# Fitting a nanobody to the N-terminal domain of DsbD

A glutamate on a surface loop, with an aspartate beside it, marks this site on the N-terminal domain of a thiol:disulfide interchange protein, DsbD, from Myxococcaceae. The binder is a nanobody, numbered sequentially along its chain. Every structure and outcome here comes from computation, with no binding measured.

Target: MDPASLYEVTTEGTSTQVKAGEKGTFVLAIKSKAGAHVSDEAPLKLELKGSQLTPAKEKLVLADSVARKAEGQAFADPRFEVPFTAAAAGKGSLDAKLVFFICTEKLCARQQKTFSLPVEVL

Starting nanobody: QVQLQESGGGLVQAGGSLRLSCAASGYTISSYSSGWYRQAPGKEREFVAAILTNGMAPYADSVKGRFTISRDNAKNTVYLQMNSLKPEDTAVYYCAATERKKGDKYYWGQGTQVTVSS

Predicted complex (target, then binder):
Amino acid sequence: MDPASLYEVTTEGTSTQVKAGEKGTFVLAIKSKAGAHVSDEAPLKLELKGSQLTPAKEKLVLADSVARKAEGQAFADPRFEVPFTAAAAGKGSLDAKLVFFICTEKLCARQQKTFSLPVEVL
Amino acid sequence: QVQLQESGGGLVQAGGSLRLSCAASGYTISSYSSGWYRQAPGKEREFVAAILTNGMAPYADSVKGRFTISRDNAKNTVYLQMNSLKPEDTAVYYCAATERKKGDKYYWGQGTQVTVSS
């Protein structure tokens, strides 16, 4: 079984435009499929770098997730909402590297995903 | 109070083996996830191996097949068997423990030096 088939990562909700001097938000969520979960016992690391943009936090761990467990669930799908600012108009980008472990009853596998998201600063 | 004490580090020739030990006190290791991390000079601390509360043991790709993590619940001790050592394995090795469902809060040992000569 390919462990990458056990989840999806989305950046939906991430700001694609911000005015100079105002804040945007970087959003990243992991959505595990039935029978799988993101480990809360092995490390998660989310590194976030801005080009022409300044994230409020550049290195995130599972404890930084804003997600809450649903009633009756042993695990929560992680979600990160990281503010960023932009000083000057122009083209910026957010580059993210996510490392985590996806687990089932039979396996735990390390996963790495990278994203490069353009943000227009007005 | 959670305390972790590593031992078993030292100097070894490439191709050799070492076994690291991490004696835990202040908690029962079967209730925690345990792991090993390492840090070479000038580099960030990196994940090596963990043994989860259900007994599964994920490894970093660079050590898979050469290193084995295990635990002895009766001795409250976690081990890292390191075989086929390479100079790039040279680092300070840290034992770590985390409670399930507490996020990534880690308790750390003091570290033990492993040096692999060519």

At the outset, the nanobody's Ser33 (CDR1), Leu52 and Thr53 (CDR2), and Arg100 (CDR3) surround that glutamate, the target's Glu41. Framework residue Phe47 rests against the target's Pro43 and Phe101. Each candidate makes replacements in the running best, initially this design, and is compared with it.

## Asn33 and Lys52

With asparagine in place of Ser33 and lysine in place of Leu52, the modelled interface deteriorates. Both original residues touch the target's Glu41, and the serine hydrogen-bonds to its backbone. Lysine might seem a natural partner for glutamate, but the candidate has no reliable pose, so neither replacement can be blamed individually.

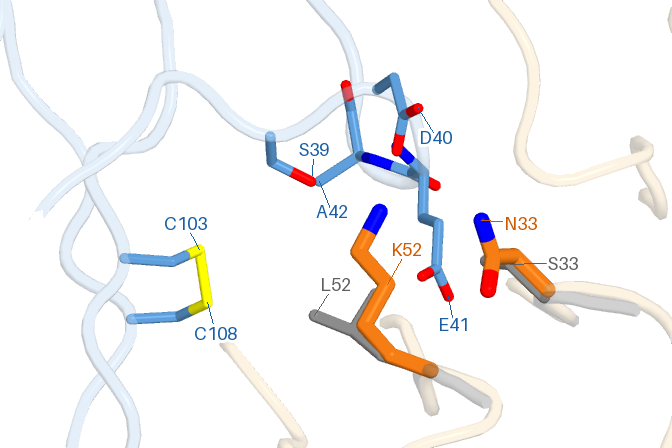
Lys52 and Asn33 overlaid on the earlier pose near target Asp40 and Glu41, with old side chains gray, new ones orange and target residues blue. In every panel, a dashed line is a polar contact in that particular model; the text goes by what most predictions agree on, which may be fewer bonds.

## Arg33 and Ser98

Arginine in place of Ser33, together with serine in place of Thr98 in CDR3, gives a poorer predicted binder. The threonine only grazes the target's Glu41, while Ser33 lies against it. No dependable pose emerges, perhaps because arginine needs much more room than serine.

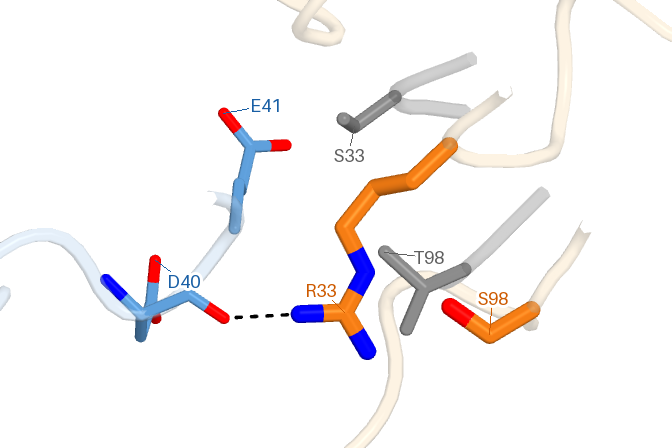
Arg33 and Ser98 with target Asp40 and Glu41.

## Ile56 and Val58

This candidate has isoleucine in place of Met56 and valine in place of Pro58, both in CDR2, and it outperforms the start in silico by a wide margin. Ile56 keeps methionine's contacts with the target's Lys106, Leu107 and Cys108 but lets go of Glu105. Val58, like proline, meets the target's Phe101 and Cys108. The nanobody's Asp61 also gains a salt bridge to the target's Arg110.

Compact, branched side chains may suit this largely nonpolar patch, though their separate contributions are unknown. Both carry forward into the new running best.

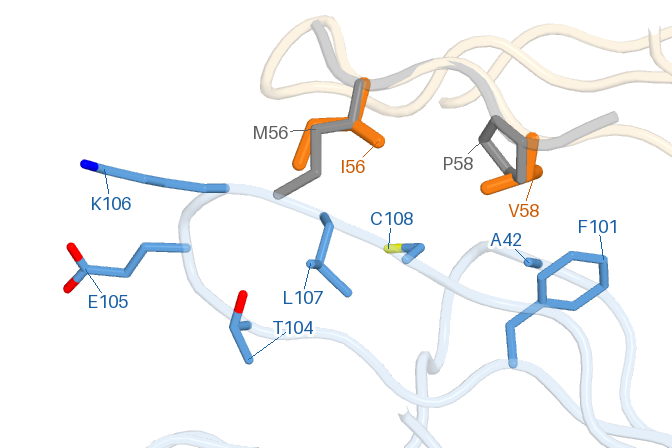
Ile56 and Val58 beside target Phe101, Lys106, Leu107 and Cys108.

## Arg33, Asn52 and Asn100

Combining arginine in place of Ser33 with asparagine in place of both Leu52 and Arg100 makes a much poorer predicted binder. All three original residues touch the target's Glu41, and Arg100 here also forms a salt bridge with its Asp40 and reaches Ala74 and Phe75. Neutral asparagine cannot preserve that charge pairing, one possible reason the pose becomes uncertain.

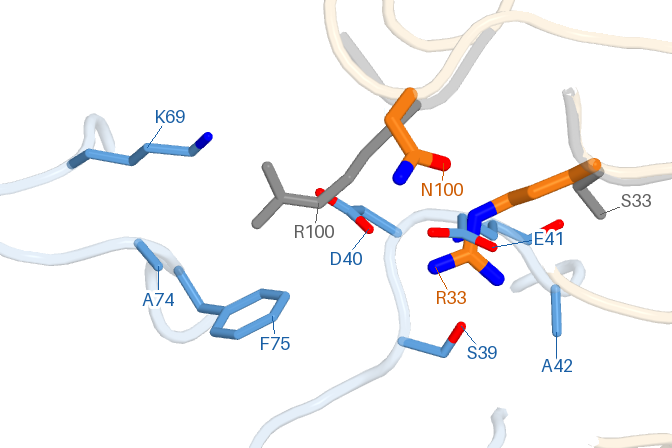
Asn100 and Arg33 overlaid on the earlier pose, with target Asp40, Glu41, Ala74 and Phe75.

## Asp33 and Leu103

With aspartate in place of Ser33 and leucine in place of Gly103 in CDR3, the modelled interface deteriorates sharply, leaving no trustworthy pose. The glycine merely brushes the target's Asp40. Aspartate would trade serine's hydroxyl for a negative charge beside the target's Glu41, so repulsion is a plausible cause.

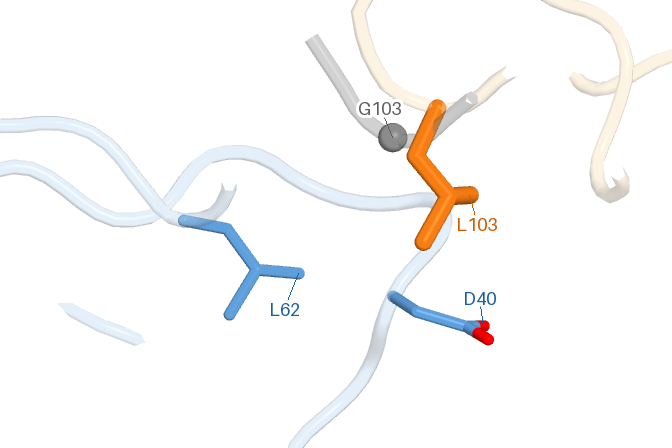
Leu103 overlaid on the earlier pose, with target Asp40 and Leu62.

## Trp52, Ile58 and Tyr100

Tryptophan in place of Leu52, isoleucine in place of Val58 and tyrosine in place of Arg100 together underperform badly in silico. Two large rings arrive where leucine and arginine meet the target's Glu41, and the side chain facing its Phe101 grows. Crowding or the lost salt bridge could be responsible, but without a credible pose the cause stays open.

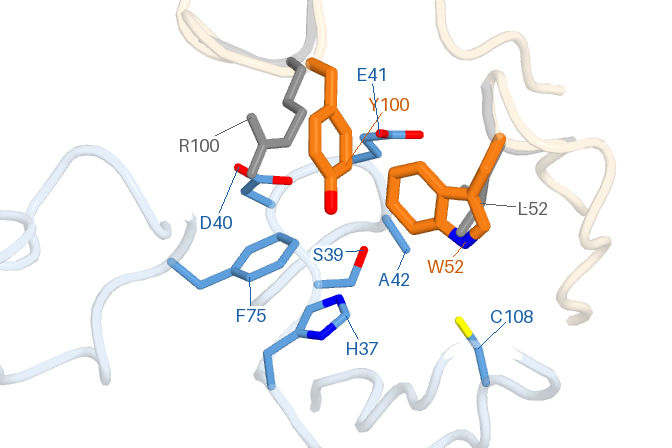
Tyr100 and Trp52 overlaid on the earlier pose near target Asp40, Glu41 and Phe75.

## Met58

Methionine in place of Val58, on its own, yields a far poorer predicted binder. Valine sits against the target's Phe101 and Cys108, whereas the methionine candidate cannot be placed with confidence. Both side chains are nonpolar, which suggests that shape matters here: short valine and proline fit where a long, flexible chain does not.

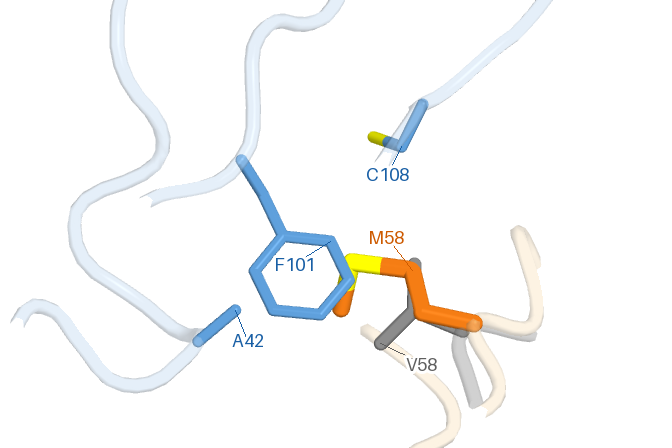
Met58 with target Ala42, Phe101 and Cys108.

## Tyr52 and Val56

The modelled interface deteriorates greatly with tyrosine in place of Leu52 and valine in place of Ile56. The first adds bulk beside the target's Glu41, and the second shortens the side chain covering its Lys106 to Cys108. Either might account for the loss of a well-defined pose.

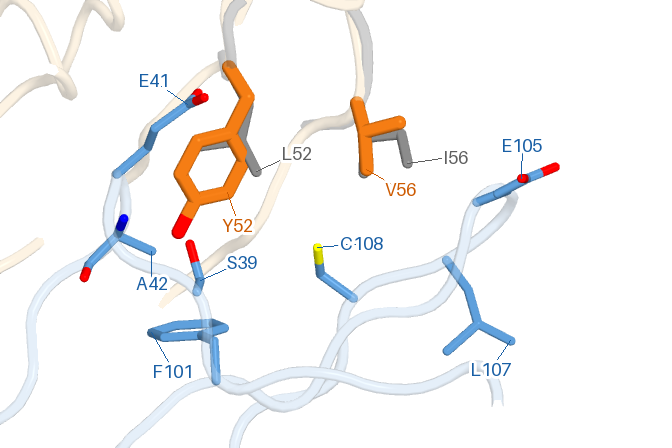
Tyr52 and Val56 overlaid on the earlier pose, with target Glu41, Leu107 and Cys108.

## Leu56

Leucine in place of Ile56 leaves the modelled interface about as good as before. It keeps contact with the target's Lys106 and Leu107 but loses Cys108. This position seems to tolerate different branching in a nonpolar side chain of the same size. The running best retains isoleucine.

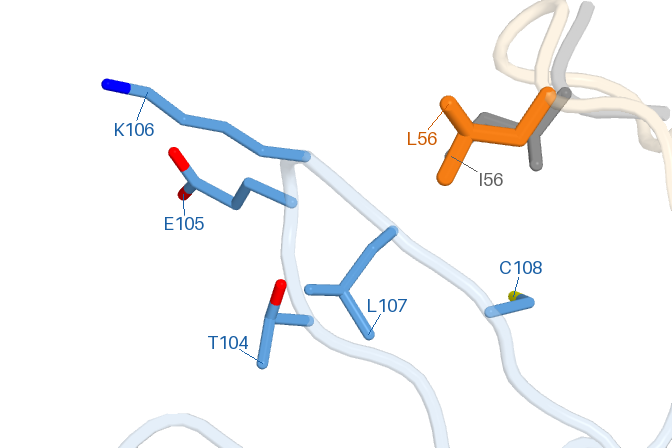
Leu56 beside target Lys106, Leu107 and Cys108.

## Tyr33 and Ser52

A candidate with tyrosine in place of Ser33 and serine in place of Leu52 underperforms heavily in silico. Around the target's Glu41, a small side chain becomes large and a larger one becomes small. No convincing pose results, so the two changes apparently do not compensate for each other.

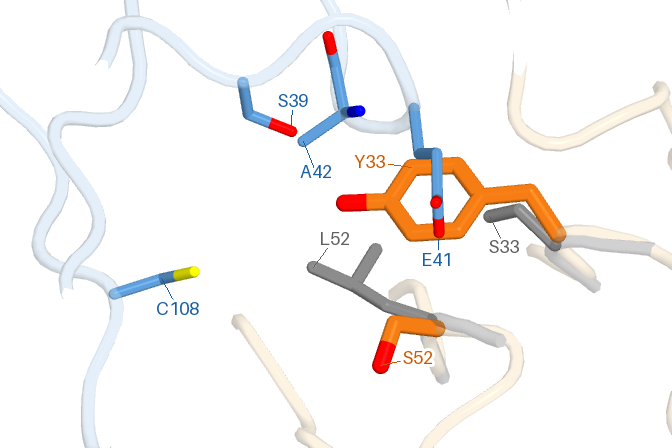
Tyr33 and Ser52 overlaid on the earlier pose near target Glu41 and Ala42.

## Ala33, Leu98 and Leu103

With alanine in place of Ser33 and leucine in place of both Thr98 and Gly103, the modelled interface improves. Alanine gives up serine's hydrogen bond but still touches the target's Glu41. Leu98 packs against that glutamate, which threonine scarcely reached, and Leu103 meets the target's Leu62 and Ala63 in a short helix.

Added nonpolar contact probably helps, since even glutamate has a hydrocarbon stem to lean on, though the gain cannot be divided among the replacements. Leu103's presence here also points toward Asp33 as the earlier difficulty. All three join the running best.

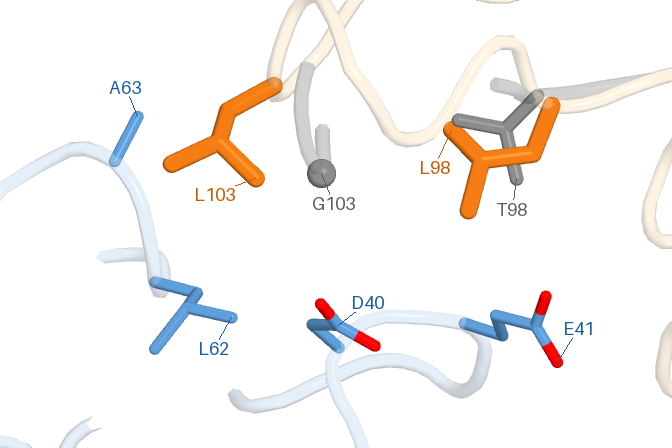
Leu103 and Leu98 with target Asp40, Glu41, Leu62 and Ala63.

## Asn53, Gln56 and Lys100

Asparagine in place of Thr53, glutamine in place of Ile56 and lysine in place of Arg100 make a much poorer predicted binder, with no settled pose. Thr53 hydrogen-bonds to the target's Glu41 through both backbone and side chain, Ile56 covers its Lys106 to Cys108, and Arg100 pairs with Asp40 and Glu41. Lysine preserves the charge, but altered hydrogen bonding or a polar group at position 56 could be costly.

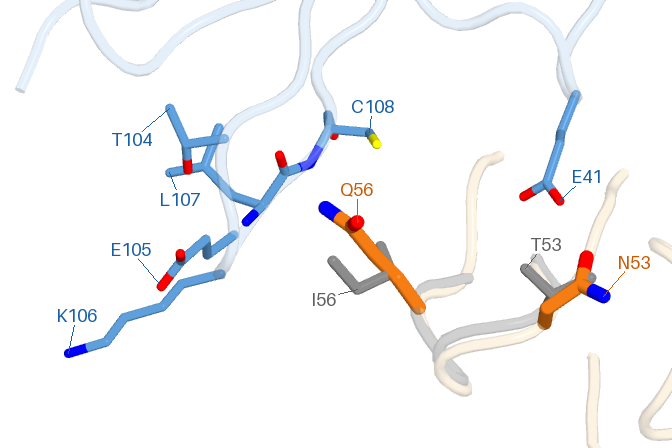
Gln56 and Asn53 overlaid on the earlier pose, with target Glu41, Lys106, Leu107 and Cys108.

## Glu104

Glutamate in place of Asp104 in CDR3 performs about equally in silico. The longer side chain keeps the charge and touches the target's Val61 as well as Ala63, which aspartate already meets. The extra reach brings no clear benefit, and aspartate stays.

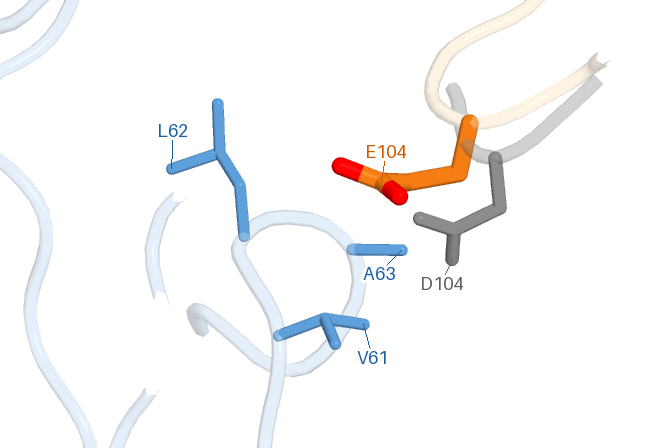
Glu104 beside target Val61, Leu62 and Ala63.

## Phe58 and Ile104

When the nanobody has phenylalanine in place of Val58 and isoleucine in place of Asp104, the modelled interface deteriorates severely and the pose is unresolved. A ring may be too big for valine's spot against the target's Phe101 and Cys108, echoing the methionine result. Losing the acidic residue beside the target's Ala63 could also matter.

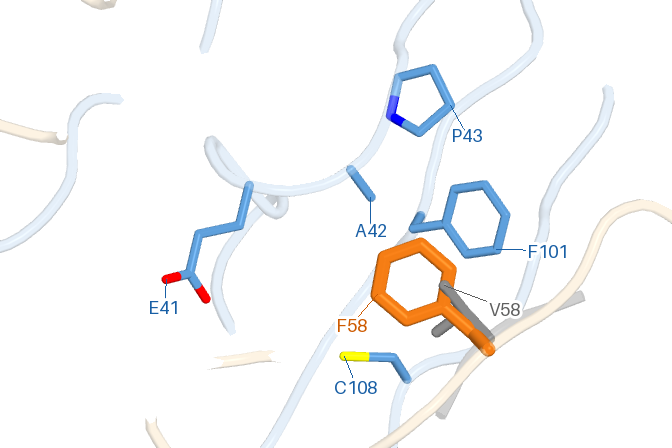
Phe58 with target Pro43, Phe101 and Cys108.

## His53 and Trp58

Histidine in place of Thr53, paired with tryptophan in place of Val58, falls far behind the running best in silico. No reliable pose shows their contacts. Histidine may disrupt threonine's hydrogen bonding to the target's Glu41, while tryptophan demands still more space beside its Phe101.

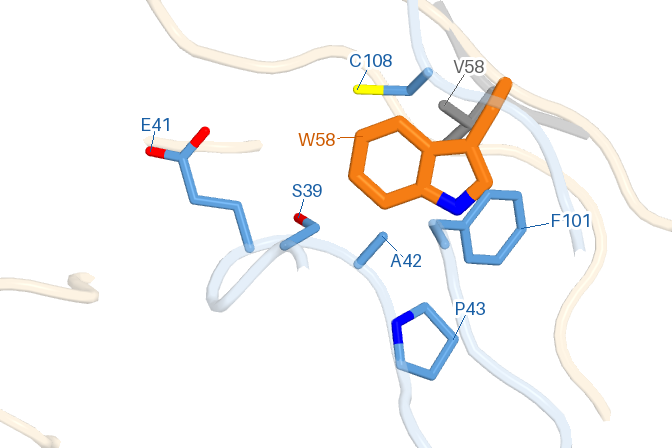
Trp58 overlaid on the earlier pose near target Pro43, Phe101 and Cys108.

## Gly101

Glycine in place of the nanobody's Lys101, in CDR3, produces a better predicted binder. Neither residue holds a steady contact with the target. The visible change is at the nanobody's Asp104, which now touches the target's Val61 and hydrogen-bonds to the backbone of Leu62 and Ala63. Glycine's flexibility may let CDR3 settle against that helix, an indirect effect. The replacement is kept.

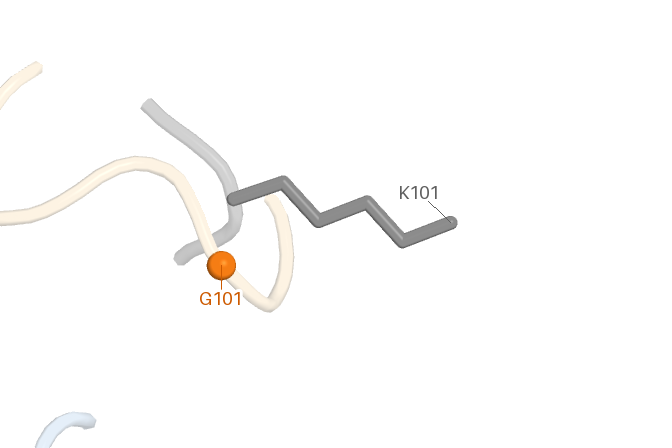
Gly101, with no target residue close enough to be drawn.

## The final design

The last candidate is the best overall, a far better predicted binder than the start, with a confidently modelled interface. It carries Ala33, Ile56, Val58, Leu98, Gly101 and Leu103.

Final nanobody: QVQLQESGGGLVQAGGSLRLSCAASGYTISSYASGWYRQAPGKEREFVAAILTNGIAVYADSVKGRFTISRDNAKNTVYLQMNSLKPEDTAVYYCAALERGKLDKYYWGQGTQVTVSS

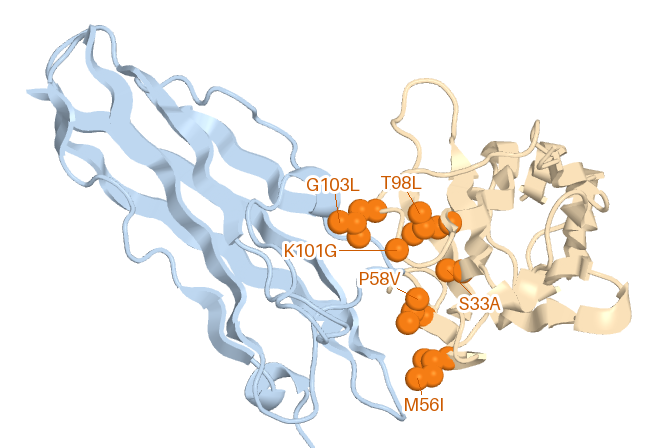
The final complex, with the target pale blue, the nanobody pale orange and side chains that differ from the start as orange spheres.

## What this target wants from a binder

Around the target's Glu41, the predictions favor close packing with well-placed hydrogen bonds: a small residue at nanobody position 33, leucines at 52 and 98, and threonine at 53. Every candidate with a larger or charged residue at 33, or a replacement at 52, 53 or 100, loses ground, although always alongside other changes. Keeping Leu52, Thr53 and Arg100 is therefore the cautious choice, even though the arginine is not among the final design's contacts.

Against the target's Phe101 and Lys106 to Cys108, the models favor nonpolar side chains of limited size: isoleucine or leucine at 56 and valine at 58, supported by the nanobody's Phe47. Avoid lengthening position 58, where methionine alone is enough to unsettle the predicted pose.

At the target's Leu62 and Ala63, the favored arrangement is leucine at 103 and an acidic residue at 104, with glycine at 101. The framework completes the modelled interface with salt bridges, from the nanobody's Asp61 to the target's Arg110 and from its Glu44 to the target's Lys45 and Lys59.